The target is the cellobiose-specific IIA component of a PTS system from an unclassified Spiroplasma.

Target sequence: MDWEAISFGIITSTASAKSNAFKAIEAAKSKDFNLSNSLIETAKSELSSARKFHMDVVAKEANKEKVEYSVLYIHAEDSLTSAEVIIQLSVQIIDIWKDKK

Starting minibinder: SLLEERERLRAEIGELLQELIAVKASGDSSDEVKDEKIDLIERVLEALMKLEEVEEAMIEEEFRERRASQ

The two are predicted to dock like this:
């Protein structure tokens, strides 16, 4: 299993999710709440796909009793967590902007 | 250094999150509290993105060292 390629795939997907979450915040600030909601849903979908792929890989390696840890893979796992936090915080800001109108 | 900046950002994020929890615990929904929540959350988001940039720079330096050693 190519852990480097897997790691970059996860990092890329989570980076896209984070970017869409930030765009959703900007859309909410401009009061385009339809676009904001759409961007959040896209970000959630991207994170869900990255998590599902990651869990399938981890389950497969656990059955082989071997897990390779590298700085790159650890960063990929951290990126999943940070993307979840960023999306959750973005939703909170967007909800506040909706309530300010 | 990258390591020092990484730890500074992690500490900043922790402090900002503690402030956000305290503001949320008040239950106050005034416009002033809403603005404070936005400010705190935006500062957390900014610090998280800076932290990611620092961590990616550390990874790039490791890759450069591996390539040079081959």
């Amino acid at each position: 299993m190519d852990w480097e390629a897997i790691s970059f795939g996860i990092i890329t997907s989570t980076a896209s999710a984070k970017s869409n979450a930030f765009k959703a915040i900007e859309a909410a600030k401009s009061k385009d709440f339809n676009l904001s909601n759409s961007l959040i849903e896209t970000a959630k979908s991207e994170l869900s796909s990255a998590r599902k792929f990651h869990m399938d890989v981890v389950a497969k390696e656990a059955n082989k009793e071997k897990v390779e840890y590298s700085v790159l893979y650890i960063h990929a796992e951290d990126s999943l967590t940070s993307a979840e936090v960023i999306i959750q915080l973005s939703v909170q800001i967007i909800d506040i902007w909706k309530d300010k109108k | 250094s990258l390591l020092e900046e990484r730890e500074r950002l992690r500490a900043e994020i922790g402090e900002l999150l503690q402030e956000l929890i305290a503001v949320k615990a008040s239950g106050d929904s005034s416009d002033e509290v809403k603005d404070e929540k936005i400010d705190l959350i935006e500062r957390v988001l900014e610090a998280l993105m800076k932290l990611e940039e620092v961590e990616e720079a550390m990874i790039e330096e490791e890759f450069r060292e591996r390539r040079a050693s081959q």

Every structure and binding outcome here is a prediction, and nothing has been measured.

The first mutant changes the binder by L45H and I59Y, and what follows is a large drop in predicted binding. On the binder's second helix, L45 sits against the target's F22, I86 and L89, and I59 against V71 and H75. The mutant has no reliable pose. A polar histidine may suit that greasy patch poorly, though the bulky tyrosine could also be responsible.

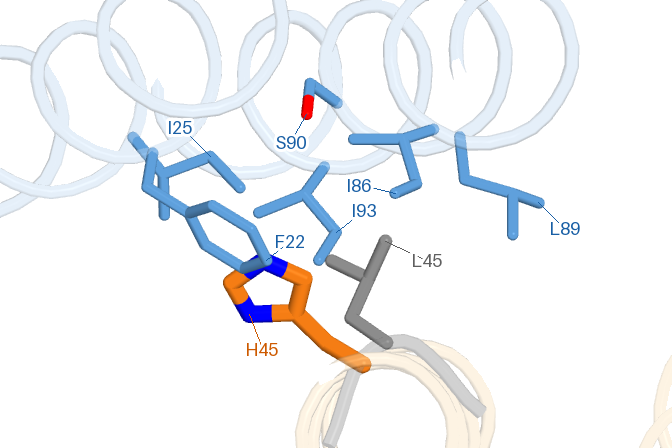
L45H, laid onto the earlier pose near F22, I86 and L89, with the old side chain gray, the new one orange and target residues blue. Dashes in these pictures mark polar contacts in a single prediction; only those that persist from model to model count as bonds in the text.

With I41P, L48E and M49L present, the binder's modelled hold loosens sharply. I41 originally covers the target's L89 and I93, L48 grazes V85 and I86, and M49 meets F22. Again, no convincing pose emerges. Proline disrupts helices and glutamate is costly to bury, so either is a plausible cause.

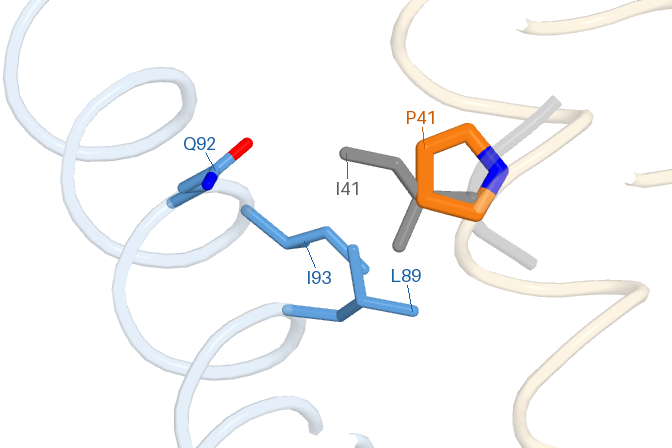
I41P near the target's L89, Q92 and I93.

K37M makes the binder no more or less sticky in the prediction. Both side chains rest on the target's I96, suggesting that lysine's carbon chain already does what methionine can.

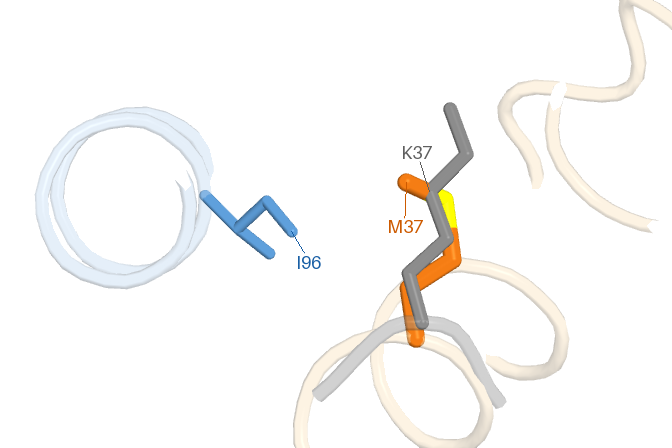
K37M beside the target's I96.

Placed in the working design, F63W leaves predicted binding about where it was. Phenylalanine, toward the end of the second helix, touches the target's E4, F8 and L72, while tryptophan finds no lasting contact. Those interactions seem to contribute little.

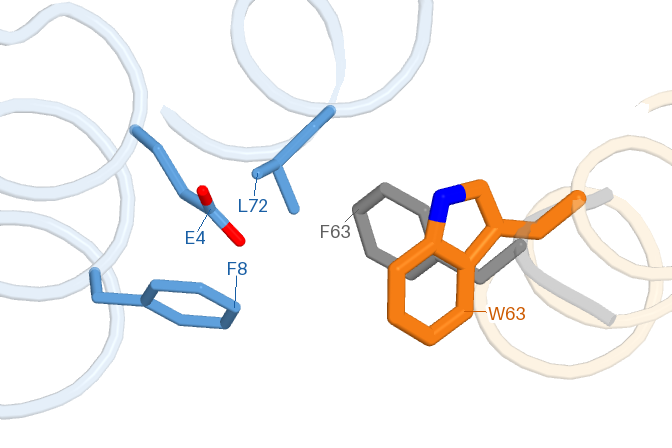
F63W near the target's E4, F8 and L72.

The next mutant carries L45P and E55L, and the computed result is severe impairment. No dependable pose remains. E55 only brushes the target's H75, so suspicion falls on the proline, which removes leucine's hydrophobic packing and a backbone hydrogen bond in mid-helix.

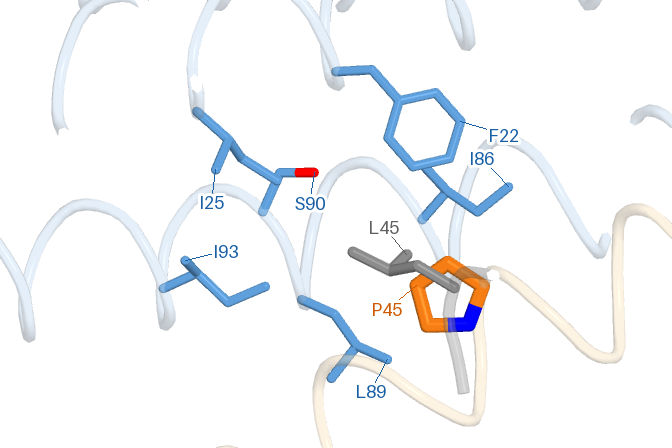
L45P near the target's F22, I86 and L89.

Given E42W, the binder's grip is expected to loosen. Glutamate's salt bridge to the target's K29 gives way to tryptophan packing against F22 and I25, and the binder's E55 gains a hydrogen bond to H75. The large ring may simply fit this spot less well.

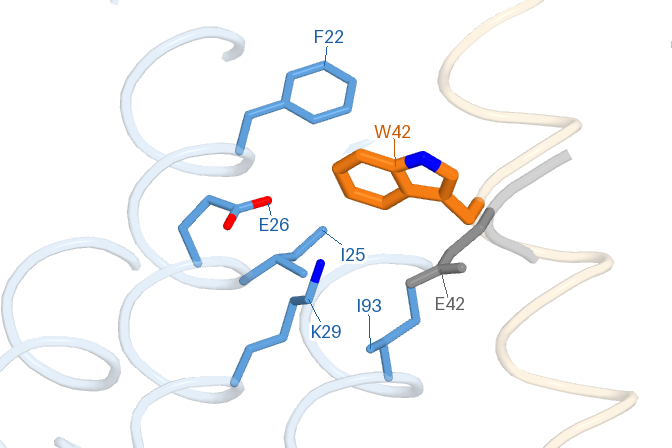
E42W among the target's F22, I25 and K29.

Together, I41F and L48F render the binder less sticky in the model. F41 keeps the target's L89 and I93 and adds Q92 and I96, while F48 presses against S82, V85 and I86. The extra contact doesn't explain the decline, though one or both rings may crowd the interface.

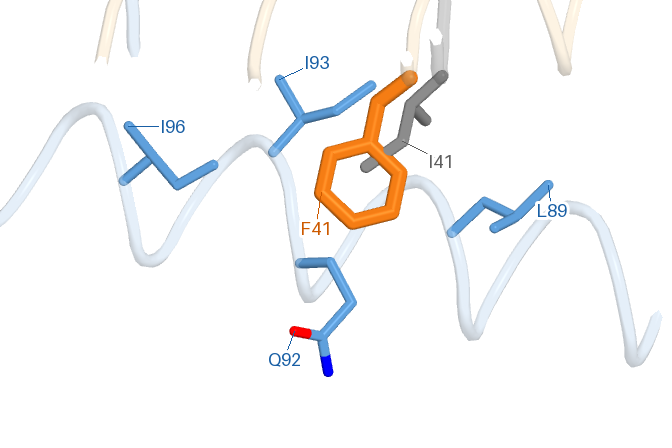
I41F with the target's L89, Q92, I93 and I96.

Adding K34Q and E56R shifts predicted binding unfavorably. Q34 loses lysine's salt bridge to the target's D99 and scarcely reaches I96, while R56 gives up glutamate's contact with H75. Either loss could matter. The starting sequence remains the working design.

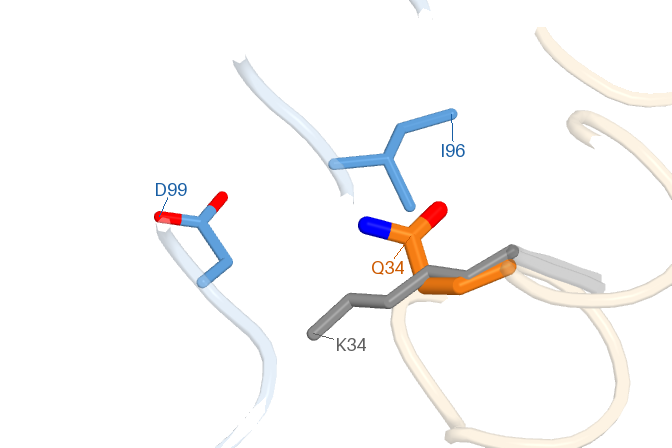
K34Q near the target's I96 and D99.

The binder is next changed by F63L, with no net effect on computed binding. Like tryptophan, leucine lets go of the target's E4, F8 and L72, further evidence that this patch is optional.

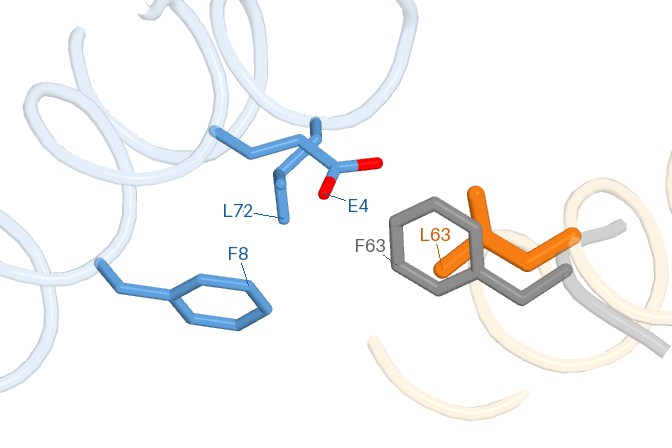
F63L near the target's E4, F8 and L72.

Provided E52D is present, the predicted hold tightens. The shorter acid keeps the salt bridge to the target's K18, but packs against H75 instead of K18. Elsewhere, the binder's R6 pairs with D78, and its E55 packs and hydrogen-bonds with H75. Aspartate may let the surfaces settle together more comfortably. This becomes the working design.

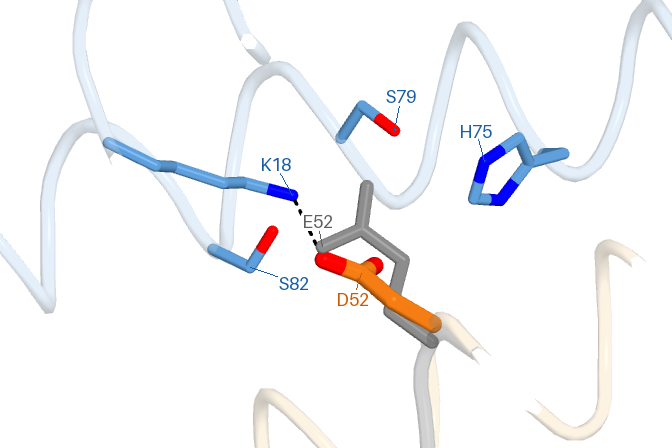
E52D with the target's K18, H75, S79 and S82.

E55G makes that design stickier in the prediction, and is carried forward. E55 hydrogen-bonds to the target's H75 but also sits close to D78, another negative charge. Glycine hardly touches H75 and removes the repulsion, which probably outweighs the lost bond. The binder's I38 and E42 gain contact with I93, and F63 with F8, while D52 leaves H75 and E62 loses a hydrogen bond to V71's backbone.

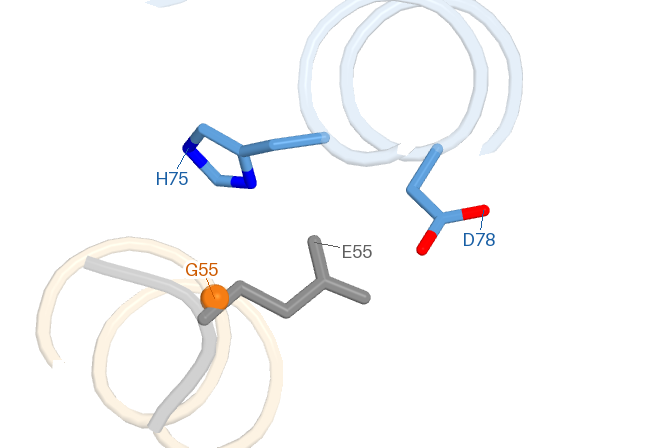
E55G beside the target's H75 and D78.

In the working design, K34W moves modelled binding in an unfavorable direction. Lysine here rests on the target's I96, and tryptophan spreads across I96, D99 and K100. Broader contact doesn't account for the result, but a positive charge may be more useful near D99, which would also fit the mutant containing K34Q.

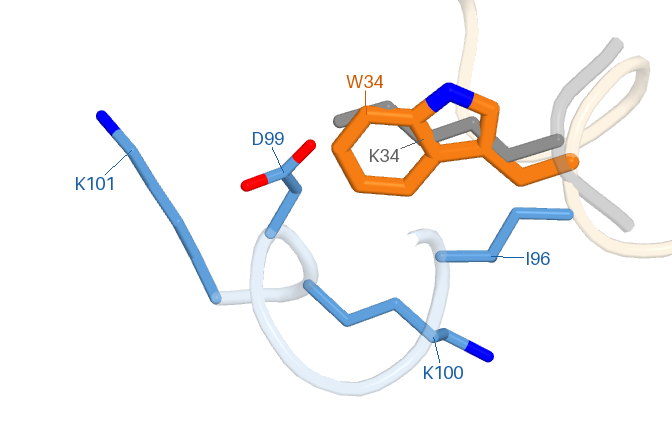
K34W near the target's I96, D99 and K100.

Changing the binder by M49I and E62K brings no net change in predicted binding. Position 49 still meets the target's F22, and position 62 still meets V71 despite its reversed charge. The binder's E42 loses its salt bridge to K29, hinting that losing this bridge is not the whole story behind E42W.

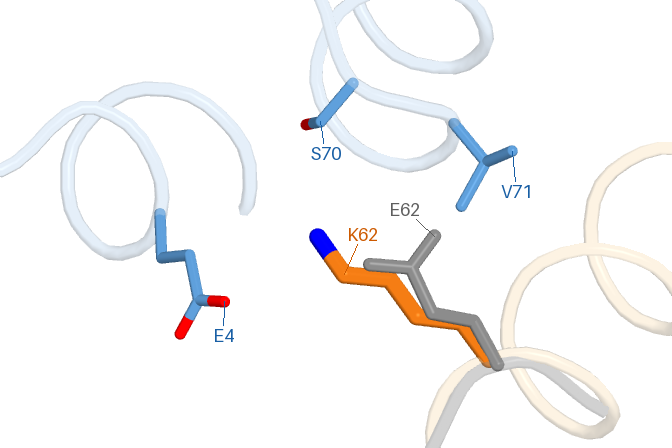
E62K near the target's E4, S70 and V71.

With E36L and I59V, the binder's hold is expected to tighten, and both are kept. Position 36 has no consistent target contact before or after, and valine touches the target's V71, L72 and H75 just as isoleucine does. The contacts leave the gain unexplained, and neither change can be credited alone.

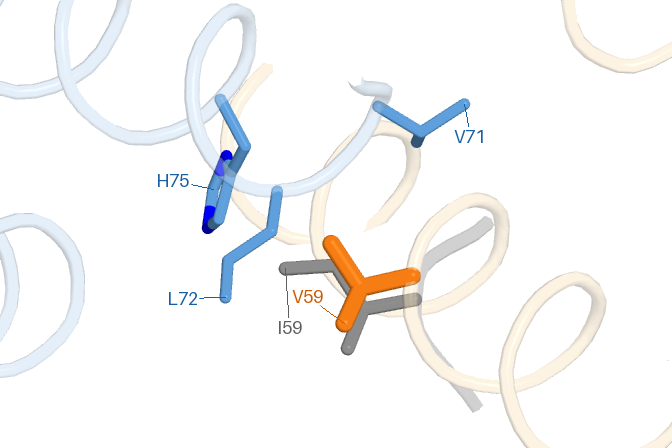
I59V against the target's V71, L72 and H75.

S26T, D31E and E62D together make the binder stickier in the model, giving a new working design. Position 26, on the first helix, stays clear of the target, and D62 keeps the contact with V71. Unlike the shorter aspartate, E31 reaches the target's tail, forming a salt bridge with K100 and packing against K101. The binder's K34 also gains contact with K100 and a hydrogen bond to D99's backbone. That extra reach is a likely contributor, though it isn't tested alone.

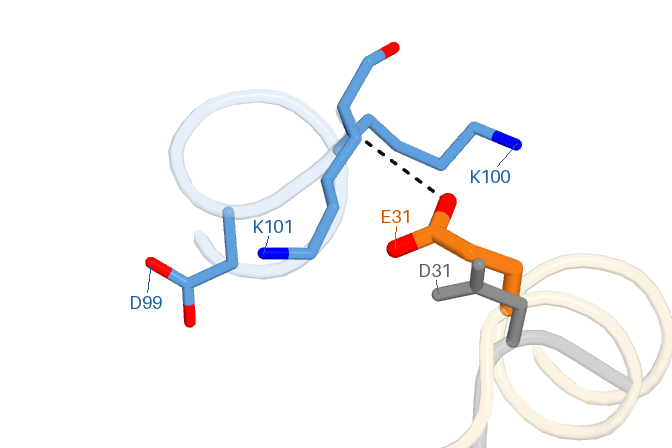
D31E near the target's D99, K100 and K101.

Introducing E31D and V44K shifts predicted binding far for the worse. D31 loses the target's K100 and K101, and K44 loses valine's contact with L89. The pose moves, bringing the binder's first-helix I13, L17 and L20 against L89, Q92 and I96, while its K24 and K34 lose hydrogen bonds. Since earlier designs tolerate D31, the likelier cause is a charge placed against hydrophobic L89.

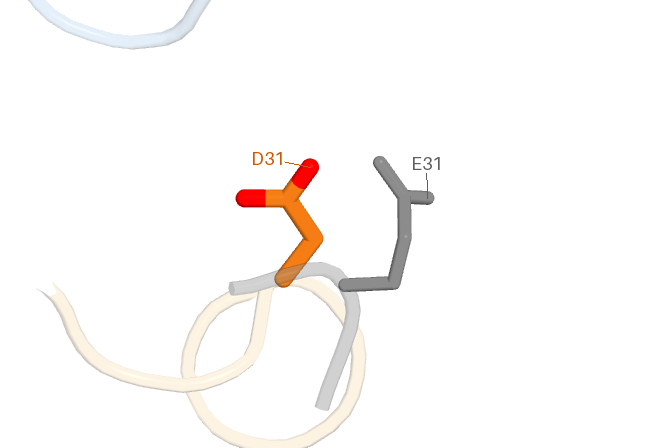
E31D, with the old binder laid onto the new pose and no target residue close enough to draw.

The binder is changed by F63Y, and computed binding stays about the same. Tyrosine drops phenylalanine's contact with the target's F8, apparently as harmlessly as tryptophan and leucine do.

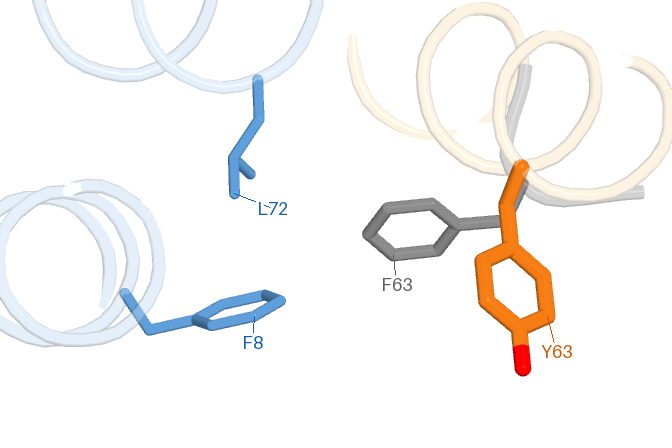
F63Y near the target's F8 and L72.

The best design overall combines S26T, D31E, E36L, E52D, E55G, I59V and E62D. It has a confidently modelled interface and is predicted to bind far better than the starting binder.

Final sequence: SLLEERERLRAEIGELLQELIAVKATGDSSEEVKDLKIDLIERVLEALMKLDEVGEAMVEEDFRERRASQ

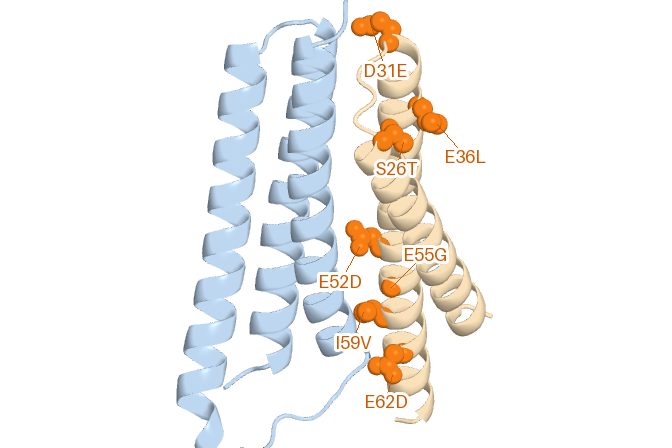
The final complex, with the target pale blue, the binder pale orange and side chains that differ from the start as orange spheres.

For this target, the predictions favor an unbroken helix with a stripe of medium-sized hydrophobic side chains. The binder's I38, I41, V44, L45, L48 and M49 cover the target's F22, V85, I86, L89, I93, I96 and W97, and V59 extends the stripe to V71, L72 and H75. Mutants that put proline, charge or larger rings into this stripe all lose predicted binding, though each carries several changes.

Around the stripe, the models favor complementary charges of suitable length: a short acid at binder position 52 for the target's K18, acids at 31 and 35 for K100, glutamate at 42 near K29, lysine at 34 near D99, and arginine at 6 for D78. They prefer glycine to an acid at 55, beside D78, and disfavor tryptophan at 34 or 42, even though it adds packing. Binder positions 37 and 63 look forgiving among the side chains tried.